# Fitting a minibinder around a phenylalanine loop of FCY1

A phenylalanine sits in a loop of the microsporidian cytosine deaminase FCY1, just after a proline and an isoleucine. This greasy stretch is the landmark of the site addressed here by a 63-residue minibinder with three helices. All the structures and binding outcomes below come from computation, and none has been measured.

The target: MTSNDVKYYMKEAINEAKKALIVDEVPVGCVFVRNGNIISKSHNLTNKLNDPLAHAEIVGIRSACCKNCDVYLTCEPCVMCFGVLKRLNCTIYFGCFNPIFGCSLVETSDNVFLDNQECVDLLKLFYKNENSNAPIEKRKIKTKR

The starting binder: QKMTLEEVRLHAKYFPFLSEEEAEEFLKELKENPDNIEEIVIEFLREKLKKVGKELDKIVEEQ

Computed backbone of the complex, before any changes:
Amino acid sequence: MTSNDVKYYMKEAINEAKKALIVDEVPVGCVFVRNGNIISKSHNLTNKLNDPLAHAEIVGIRSACCKNCDVYLTCEPCVMCFGVLKRLNCTIYFGCFNPIFGCSLVETSDNVFLDNQECVDLLKLFYKNENSNAPIEKRKIKTKR
Amino acid sequence: QKMTLEEVRLHAKYFPFLSEEEAEEFLKELKENPDNIEEIVIEFLREKLKKVGKELDKIVEEQ
């Protein structure tokens, strides 16, 4: 797997996260890859499905056989999803940390941190929308620290 | 970079298996015990995983 492949798969996961943001879901996207092929692409659907388990990872797992995949996530999996992914023998790549519910809170892992600022910015934009009545696509993005 | 308490509140609402009431109770406990955030998060997650464990097992077994 080349550096360009890793960037490509993370970009596809980010595209899924953007789809979630447009429909007022938490902007977390997920891409499963096996043997150089995208097996599934998914994003958070907890509100639409009225299902608190419908995180991006679980939606993807429910749609395809994901055993022995590389998985690309825009956000670090929570402890729940991490456990499922490891039982499926997945290698996990992630774009930004989940400081409250992330698996790194509980244990050391061999997950691969890709340090992607766009992943962070999507989450921050979503959280700002929770404090505002303006439509997401019309809101000014505040990217300054 | 640490999140603000408001960002924690919003994360709790959307990331695991929490109702609005559970999220508010969880955030109240974190606010009242700022030095024990990690322990409180771990214990809270342990309790919630017990409730969903069978469904998680089915998800893995169906693969």
């Amino acid at each position: 797997m080349t550096s360009n492949d890793v960037k490509y798969y993370m970009k596809e996961a980010i595209n899924e996260a953007k789809k979630a943001l447009i429909v007022d879901e938490v902007p977390v996207g997920c891409v499963f890859v096996r043997n150089g092929n995208i097996i599934s692409k998914s994003h958070n659907l907890t509100n639409k499905l009225n299902d608190p388990l419908a995180h991006a990872e679980i939606v993807g797992i429910r749609s395809a056989c994901c055993k022995n995949c590389d998985v690309y996530l825009t956000c670090e999996p929570c402890v729940m999803c991490f456990g499922v992914l490891k039982r499926l023998n997945c290698t996990i790549y992630f774009g930004c940390f989940n400081p409250i519910f992330g698996c790194s809170l509980v244990e050391t892992s061999d997950n691969v941190f890709l340090d992607n600022q766009e992943c962070v910015d999507l989450l921050k934009l979503f959280y700002k929308n929770e404090n505002s009545n303006a439509p997401i696509e019309k809101r000014k993005i505040k990217t300054k620290r | 970079q640490k999140m603000t308490l408001e960002e924690v509140r919003l994360h709790a609402k959307y990331f695991p298996f929490l109702s609005e009431e559970e999220a508010e109770e969880f955030l109240k406990e974190l606010k009242e015990n700022p030095d024990n955030i990690e322990e409180i998060v771990i214990e809270f997650l342990r309790e919630k995983l017990k409730k969903v464990g069978k469904e998680l097992d089915k998800i893995v077994e169906e693969q």

The landmark is the target's Phe101, preceded by Pro99 and Ile100. The binder's first helix lies against this loop and the target's Tyr127, while its third helix runs past Met80 and Val84 to Arg87. Each mutant is built on, and compared with, the best design so far. Changed residues always belong to the binder, and the partners they touch belong to the target.

## The first helix and the target's Tyr127

We begin with H11W+Y14I+L49Y. His11 rests against Phe101 and hydrogen-bonds to Tyr127, Tyr14 touches Val26 and Phe126 and bonds to Glu130, and Leu49 lies on Met80. The mutant is computed to be neutral and is not kept. Trp11 spreads across Asn98, Pro99 and Ile100, Ile14 retains only Val26, and Tyr49 stays on Met80. New packing may be offsetting the lost hydrogen bonds.

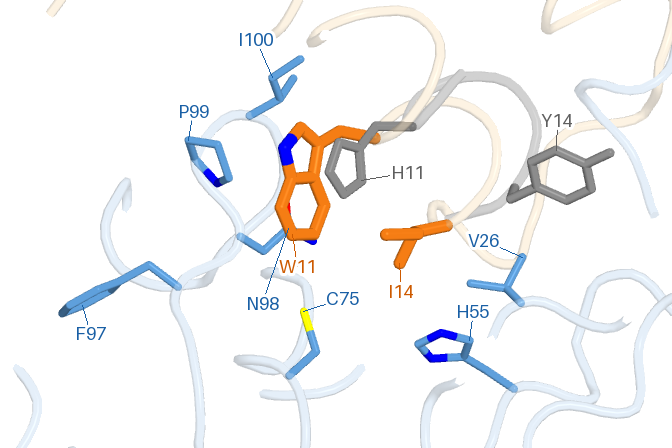
H11W and Y14I near the target's Val26, Asn98, Pro99 and Ile100, with old side chains gray, new ones orange and target residues blue. Dashes in these pictures mark polar contacts in a single prediction; the text follows the consensus of the predictions, so the two can differ.

L10E+P34E replaces a leucine that leans on Tyr127 and a proline with no lasting target contact. Predicted binding hardly moves. Glu10 only grazes Tyr127, Glu34 finds no partner, and the binder's Tyr14 loses its bond to Glu130. The leucine's contact seems dispensable here.

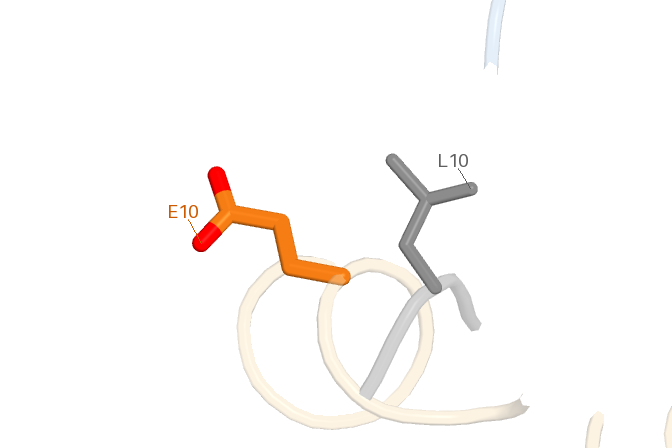
L10E, with the old binder overlaid on the new pose and no target residue near enough to draw.

R9K+L10E+F15P repeats that glutamate. Arg9 has no regular partner, while Phe15 touches Val26 and Val28 and bonds to His55 through its backbone. Again the computed effect is neutral. Lys9 remains free, Glu10 skims Tyr127, and Pro15 just brushes Phe101. The contacts do not explain why losing the aromatic ring costs so little.

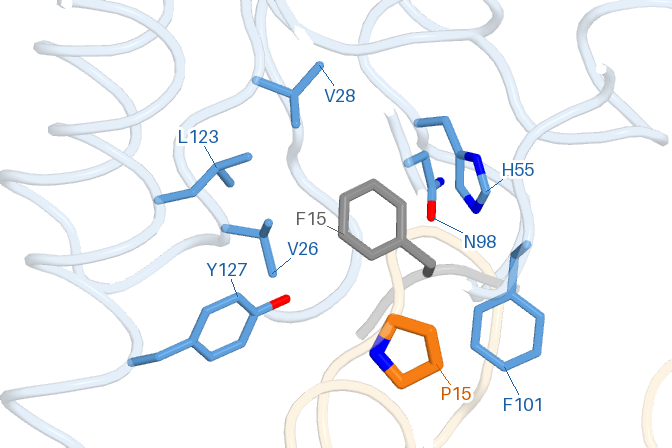
F15P among the target's Val26, Val28, His55 and Phe101.

In R9A+L10F, the unengaged Arg9 shrinks and Leu10, on Tyr127, becomes aromatic. The pair is computed to make little difference. Ala9 touches nothing and Phe10 reaches both Phe126 and Tyr127, but the binder's Ala12, Val41 and Leu45 each lose some packing. Position 10 appears permissive, and the starting sequence remains the best design so far.

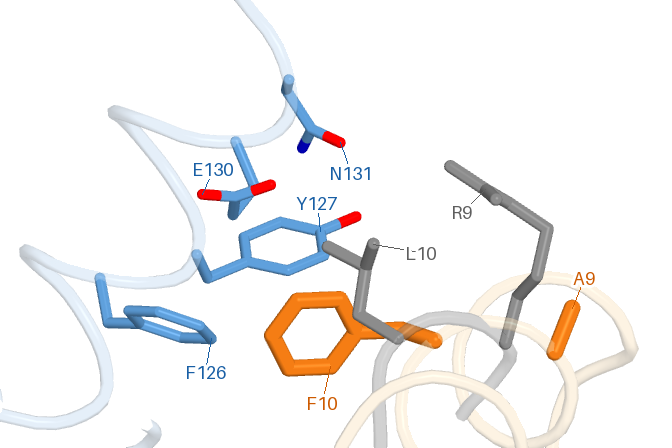
L10F and R9A beside the target's Phe126, Tyr127, Glu130 and Asn131.

## The third helix and the amino terminus

E6F+V60W puts large rings in place of Glu6, which only skims Asn131, and Val60, which sits against Val84 and Arg87. This is computed to be unfavorable. The mutant has no reliable pose from which to read contacts. Tryptophan may be too bulky for the valine's space, although the exposed phenylalanine could also contribute.

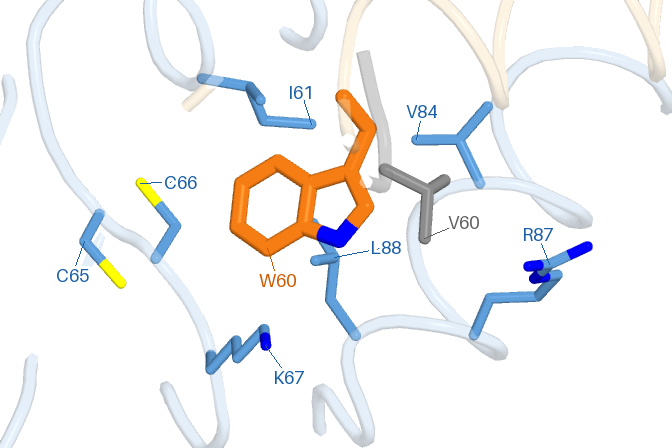
V60W with the target's Val84, Arg87 and Leu88.

K2E+I42A reverses the charge of Lys2, which has no stable partner, and trims Ile42, which touches Val106. The prediction is favorable, and this mutant becomes the best design so far. Ala42 leaves the interface, but Glu2 settles against Lys140, and the binder's Gln1 gains packing on Pro99 and backbone hydrogen bonds to Thr143. An acid plausibly suits the target's lysine-rich tail better than another lysine does, though the two changes are not tested separately.

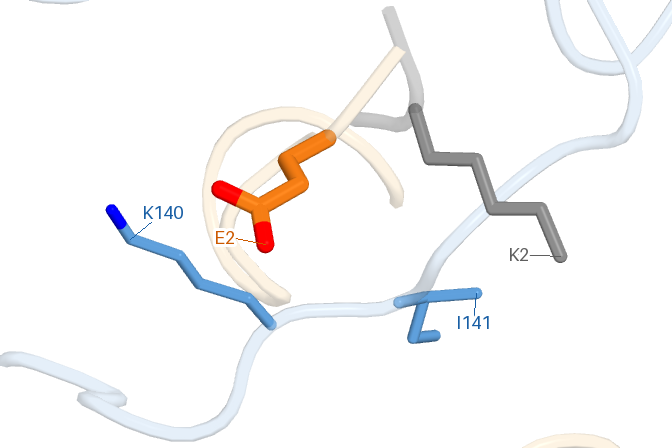
K2E next to the target's Lys140 and Ile141.

R46K+L56I swaps each residue for a close relative. Arg46 makes no consistent contact, and Leu56 lies against Val84. The computed result is strongly unfavorable, and the binder cannot be placed with confidence. Isoleucine branches closer to the backbone than leucine and is less comfortable in a helix, which could matter at a packed position.

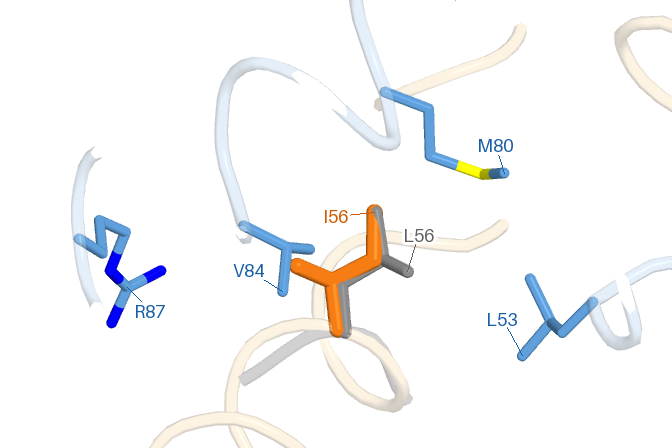
L56I near the target's Leu53, Met80, Val84 and Arg87.

With E2K+H11R+L30V, three contacting residues change. Glu2 touches Lys140, Leu30 touches Ile141, and His11 bonds to Asn98 and Tyr127 while packing on Pro99 and Ile100. The combination is computed to be unfavorable. The pose shifts, Lys2 and Val30 have no partners, and the binder's Gln1 lets go of Pro99 and Thr143. Arg11 keeps the packing without the hydrogen bonds. Either that loss or the release of the target's tail might be responsible.

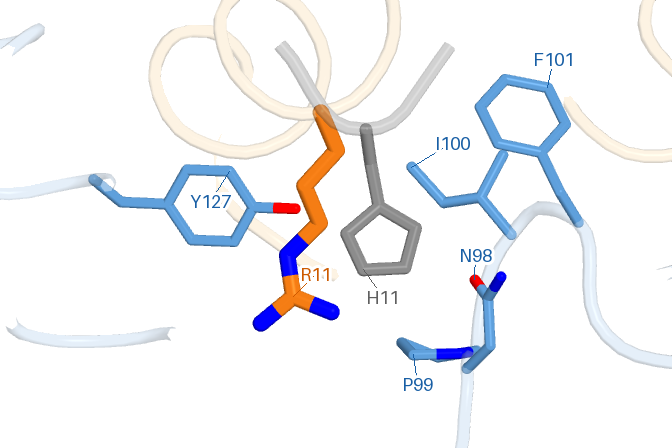
H11R against the target's Asn98, Pro99, Ile100, Phe101 and Tyr127.

L49K+L56I alters Leu49, now only brushing Met80, and Leu56, on Val84. It comes out unfavorable in the calculation, with no dependable pose. Sharing L56I with an earlier unfavorable mutant casts suspicion on the isoleucine, but says little about the lysine.

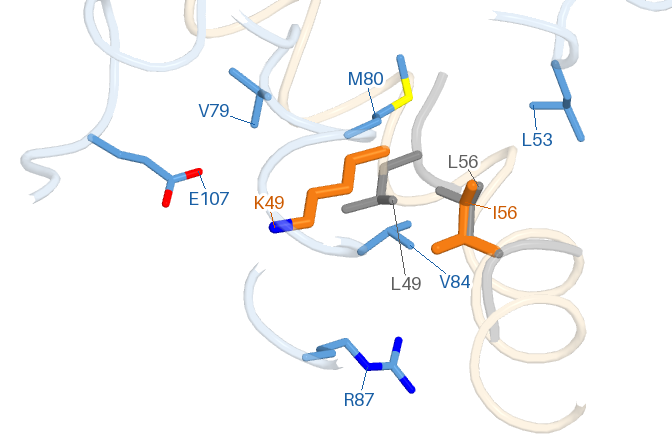
L56I and L49K with the target's Met80, Val84, Arg87 and Glu107.

E55F+V60F brings two rings to the third helix. Glu55 touches Leu53 and forms a salt bridge with Arg62, while Val60 meets Val84 and Arg87. This pair is computed to be highly unfavorable, and its placement is uncertain. Both aromatics tried at position 60 have fared poorly, consistent with limited room, though removing the salt bridge may also hurt.

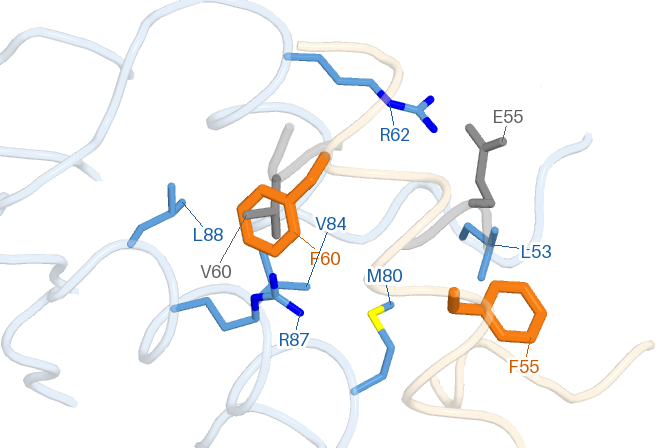
V60F and E55F near the target's Leu53, Arg62, Val84 and Arg87.

## Around the Phe101 loop

Q1M+H11E changes Gln1, which touches Pro99 and makes backbone bonds to Thr143 and Arg145, along with His11, the partner of Asn98, Pro99, Ile100 and Tyr127. The modelled effect is unfavorable. Met1 makes only glancing contacts and loses the bonds to the tail. Glu11 still bonds to Tyr127 and packs on Ile100 and Phe101, but gives up Asn98 and Pro99. A charge may sit poorly against this nonpolar loop.

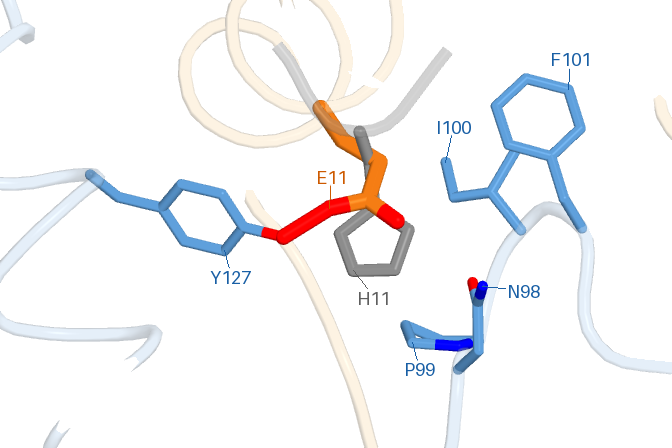
H11E beside the target's Pro99, Ile100, Phe101 and Tyr127.

F15I+P16V reworks the loop after the binder's first helix. Phe15 contacts Val26, Val28, Cys75 and His55, and Pro16 rests on Phe101. The outcome is computed to be neutral, so neither change is carried forward. Ile15 moves over to Asn98 and Phe101, and Val16 stays on Phe101, apparently trading one adequate nonpolar fit for another.

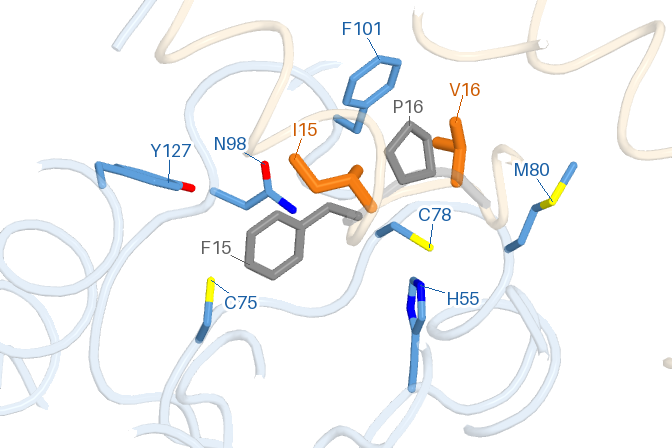
F15I and P16V around the target's His55, Cys75, Asn98 and Phe101.

A42I+D57I restores the original isoleucine in place of the contact-free Ala42 and removes Asp57, which forms a salt bridge with Arg87. The mutant is computed to be favorable and takes over as the best design so far. Neither isoleucine holds a steady target contact, but the binder's Glu38 and Val41 regain Leu105. The helix may be better seated, although the contacts leave the gain largely unexplained.

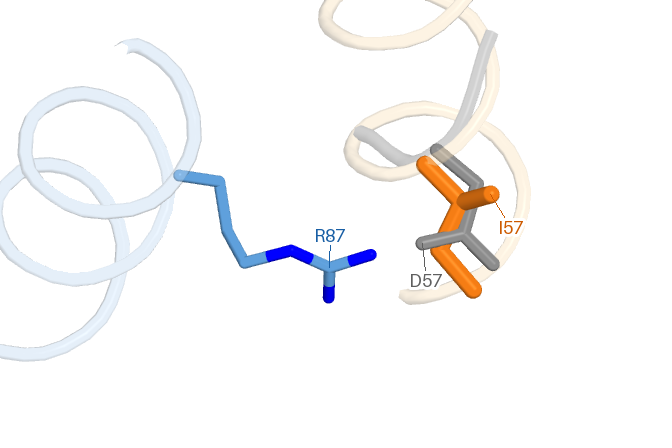
D57I and the target's Arg87.

In H11N+A12L+L49K, the outgoing residues are His11, which spans Asn98 to Phe101 and bonds to Tyr127; Ala12, against Phe101; and Leu49, at the edge of Met80. The prediction is sharply unfavorable, with no trustworthy pose. Asparagine may cover the loop too sparsely, or leucine may crowd Phe101, but the three effects cannot be separated.

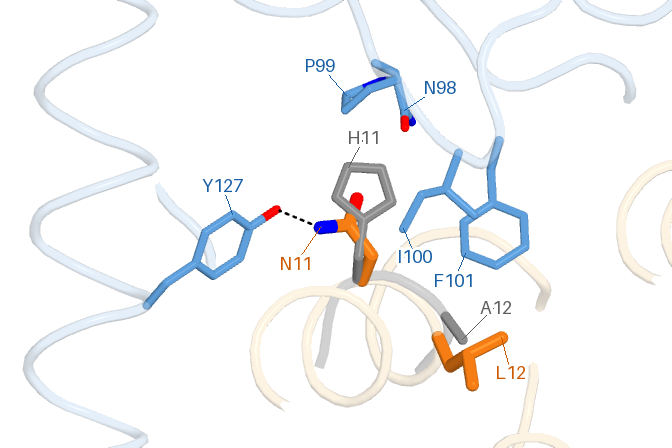
H11N and A12L by the target's Pro99, Ile100, Phe101 and Tyr127.

## The Met80 patch and its neighbors

K48Y+L49K+V52I alters the middle of the third helix, where Lys48 lies on Met80, Leu49 grazes it, and Val52 touches Leu53. The trio is computed to be strongly favorable and becomes the best design so far.

The pose shifts, and Tyr48 and Ile52 both pack on Val79 and Met80. Lys49 forms a salt bridge with Glu107 and a hydrogen bond to the backbone of Val106. The binder's Phe15 moves onto Phe101, while its Gln1 releases Pro99 and Thr143. The likely benefit is fuller cover of a nonpolar patch with a matched charge beside it. Since L49K also appears in two unfavorable mutants, the credit belongs to the combination.

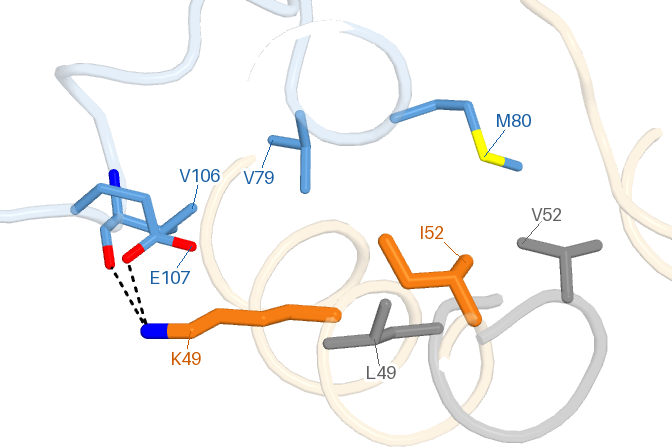
L49K and V52I with the target's Val79, Met80, Val106 and Glu107, the old binder overlaid on the new pose.

H11N+L56I revisits two positions in this new setting. His11 covers Pro99, Ile100, Phe101 and Tyr127, and Leu56 meets Met80, Gly83, Val84 and Arg87. The calculation finds it very unfavorable. Asn11 keeps Phe101 and bonds to Tyr127 but loses Pro99 and Ile100, which suggests that covering the loop matters more than that bond. Ile56 has the same partners as leucine, so contacts alone reveal no cost there.

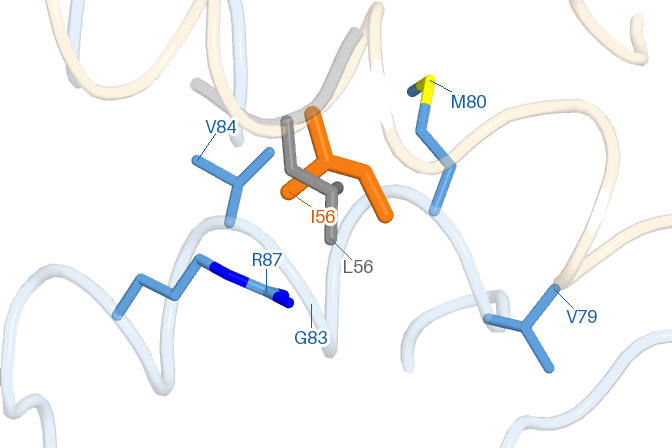
L56I against the target's Met80, Gly83, Val84 and Arg87.

F15L+E55D shrinks Phe15, now on Phe101, and Glu55, now on Met80. The mutant is computed to be markedly unfavorable. It adopts a different pose, with Leu15 touching Cys78, Met80 and Phe101, and Asp55 scarcely reaching Arg62. The shorter side chains may no longer support the previous arrangement.

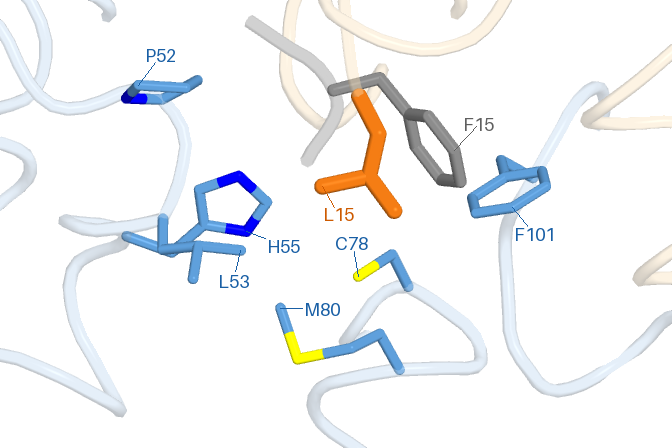
F15L among the target's His55, Cys78, Met80 and Phe101.

F15M+V41S replaces Phe15, on Phe101, and Val41, on Ile100. Here too the computed effect is strongly unfavorable. Met15 touches Cys78 and Phe101, and Ser41 trades nonpolar packing for a hydrogen bond to the backbone of Ile100. The binder's amino terminus returns to the target's tail, but its first helix loses contacts with Pro99, Tyr127 and Asn131. Position 15 tolerated proline and isoleucine earlier, so either the shifted pose depends more on its ring or the accompanying changes carry the cost.

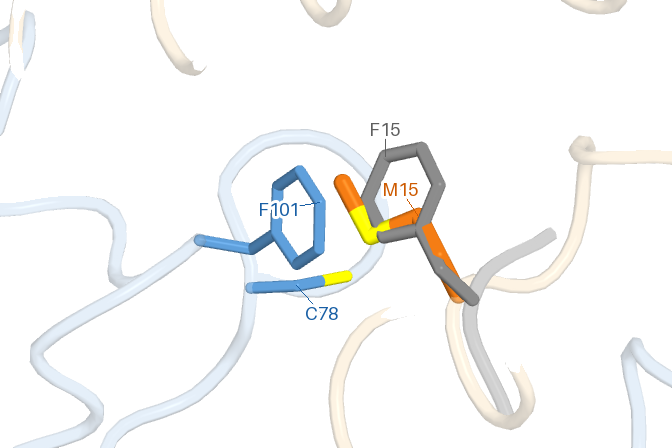
F15M beside the target's Cys78 and Phe101.

## What this target wants

The best design overall is the one produced by K48Y+L49K+V52I. It differs from the start by K2E+K48Y+L49K+V52I+D57I, has a confidently modelled interface, and is predicted to be far more favorable.

Its sequence: QEMTLEEVRLHAKYFPFLSEEEAEEFLKELKENPDNIEEIVIEFLREYKKKIGKELIKIVEEQ

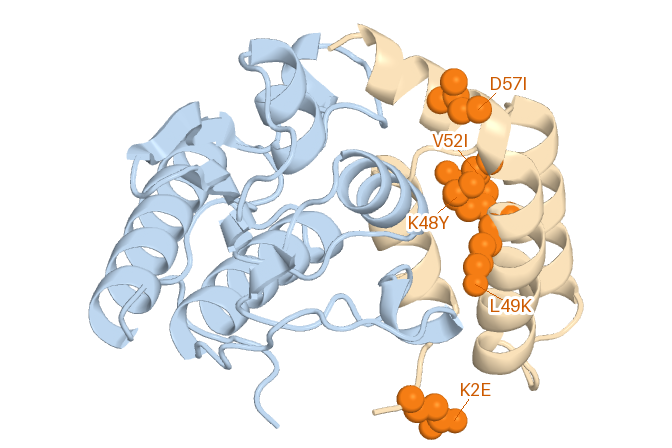
The whole final complex, with the target pale blue, the binder pale orange and the side chains that differ from the start as orange spheres.

The predictions favor broad, mostly nonpolar cover of two target patches. The Pro99 to Phe101 loop is held by the binder's His11, Ala12, Phe15, Val41 and Leu45. Position 11 seems to need a ring: histidine and tryptophan are tolerated, whereas mutants with arginine, glutamate or asparagine are unfavorable. In the final pose, phenylalanine at 15 and a nonpolar residue at 41 are the safer choices.

The target's Val79, Met80 and Val84 are covered by the binder's Tyr48, Ile52, Leu56 and Val60. Here the predictions favor an aromatic at 48 and aliphatic side chains after it, together with a lysine at 49 facing the target's Glu107. The binder's Lys13 and Glu62 add salt bridges to the target's Glu130 and Arg62, while the bridge from binder position 57 and the grip on the target's tail appear expendable.

The changes to avoid are isoleucine at 56, large rings at 60 and replacing Glu55. Each was tried only alongside other changes, but every mutant containing one is computed to be unfavorable.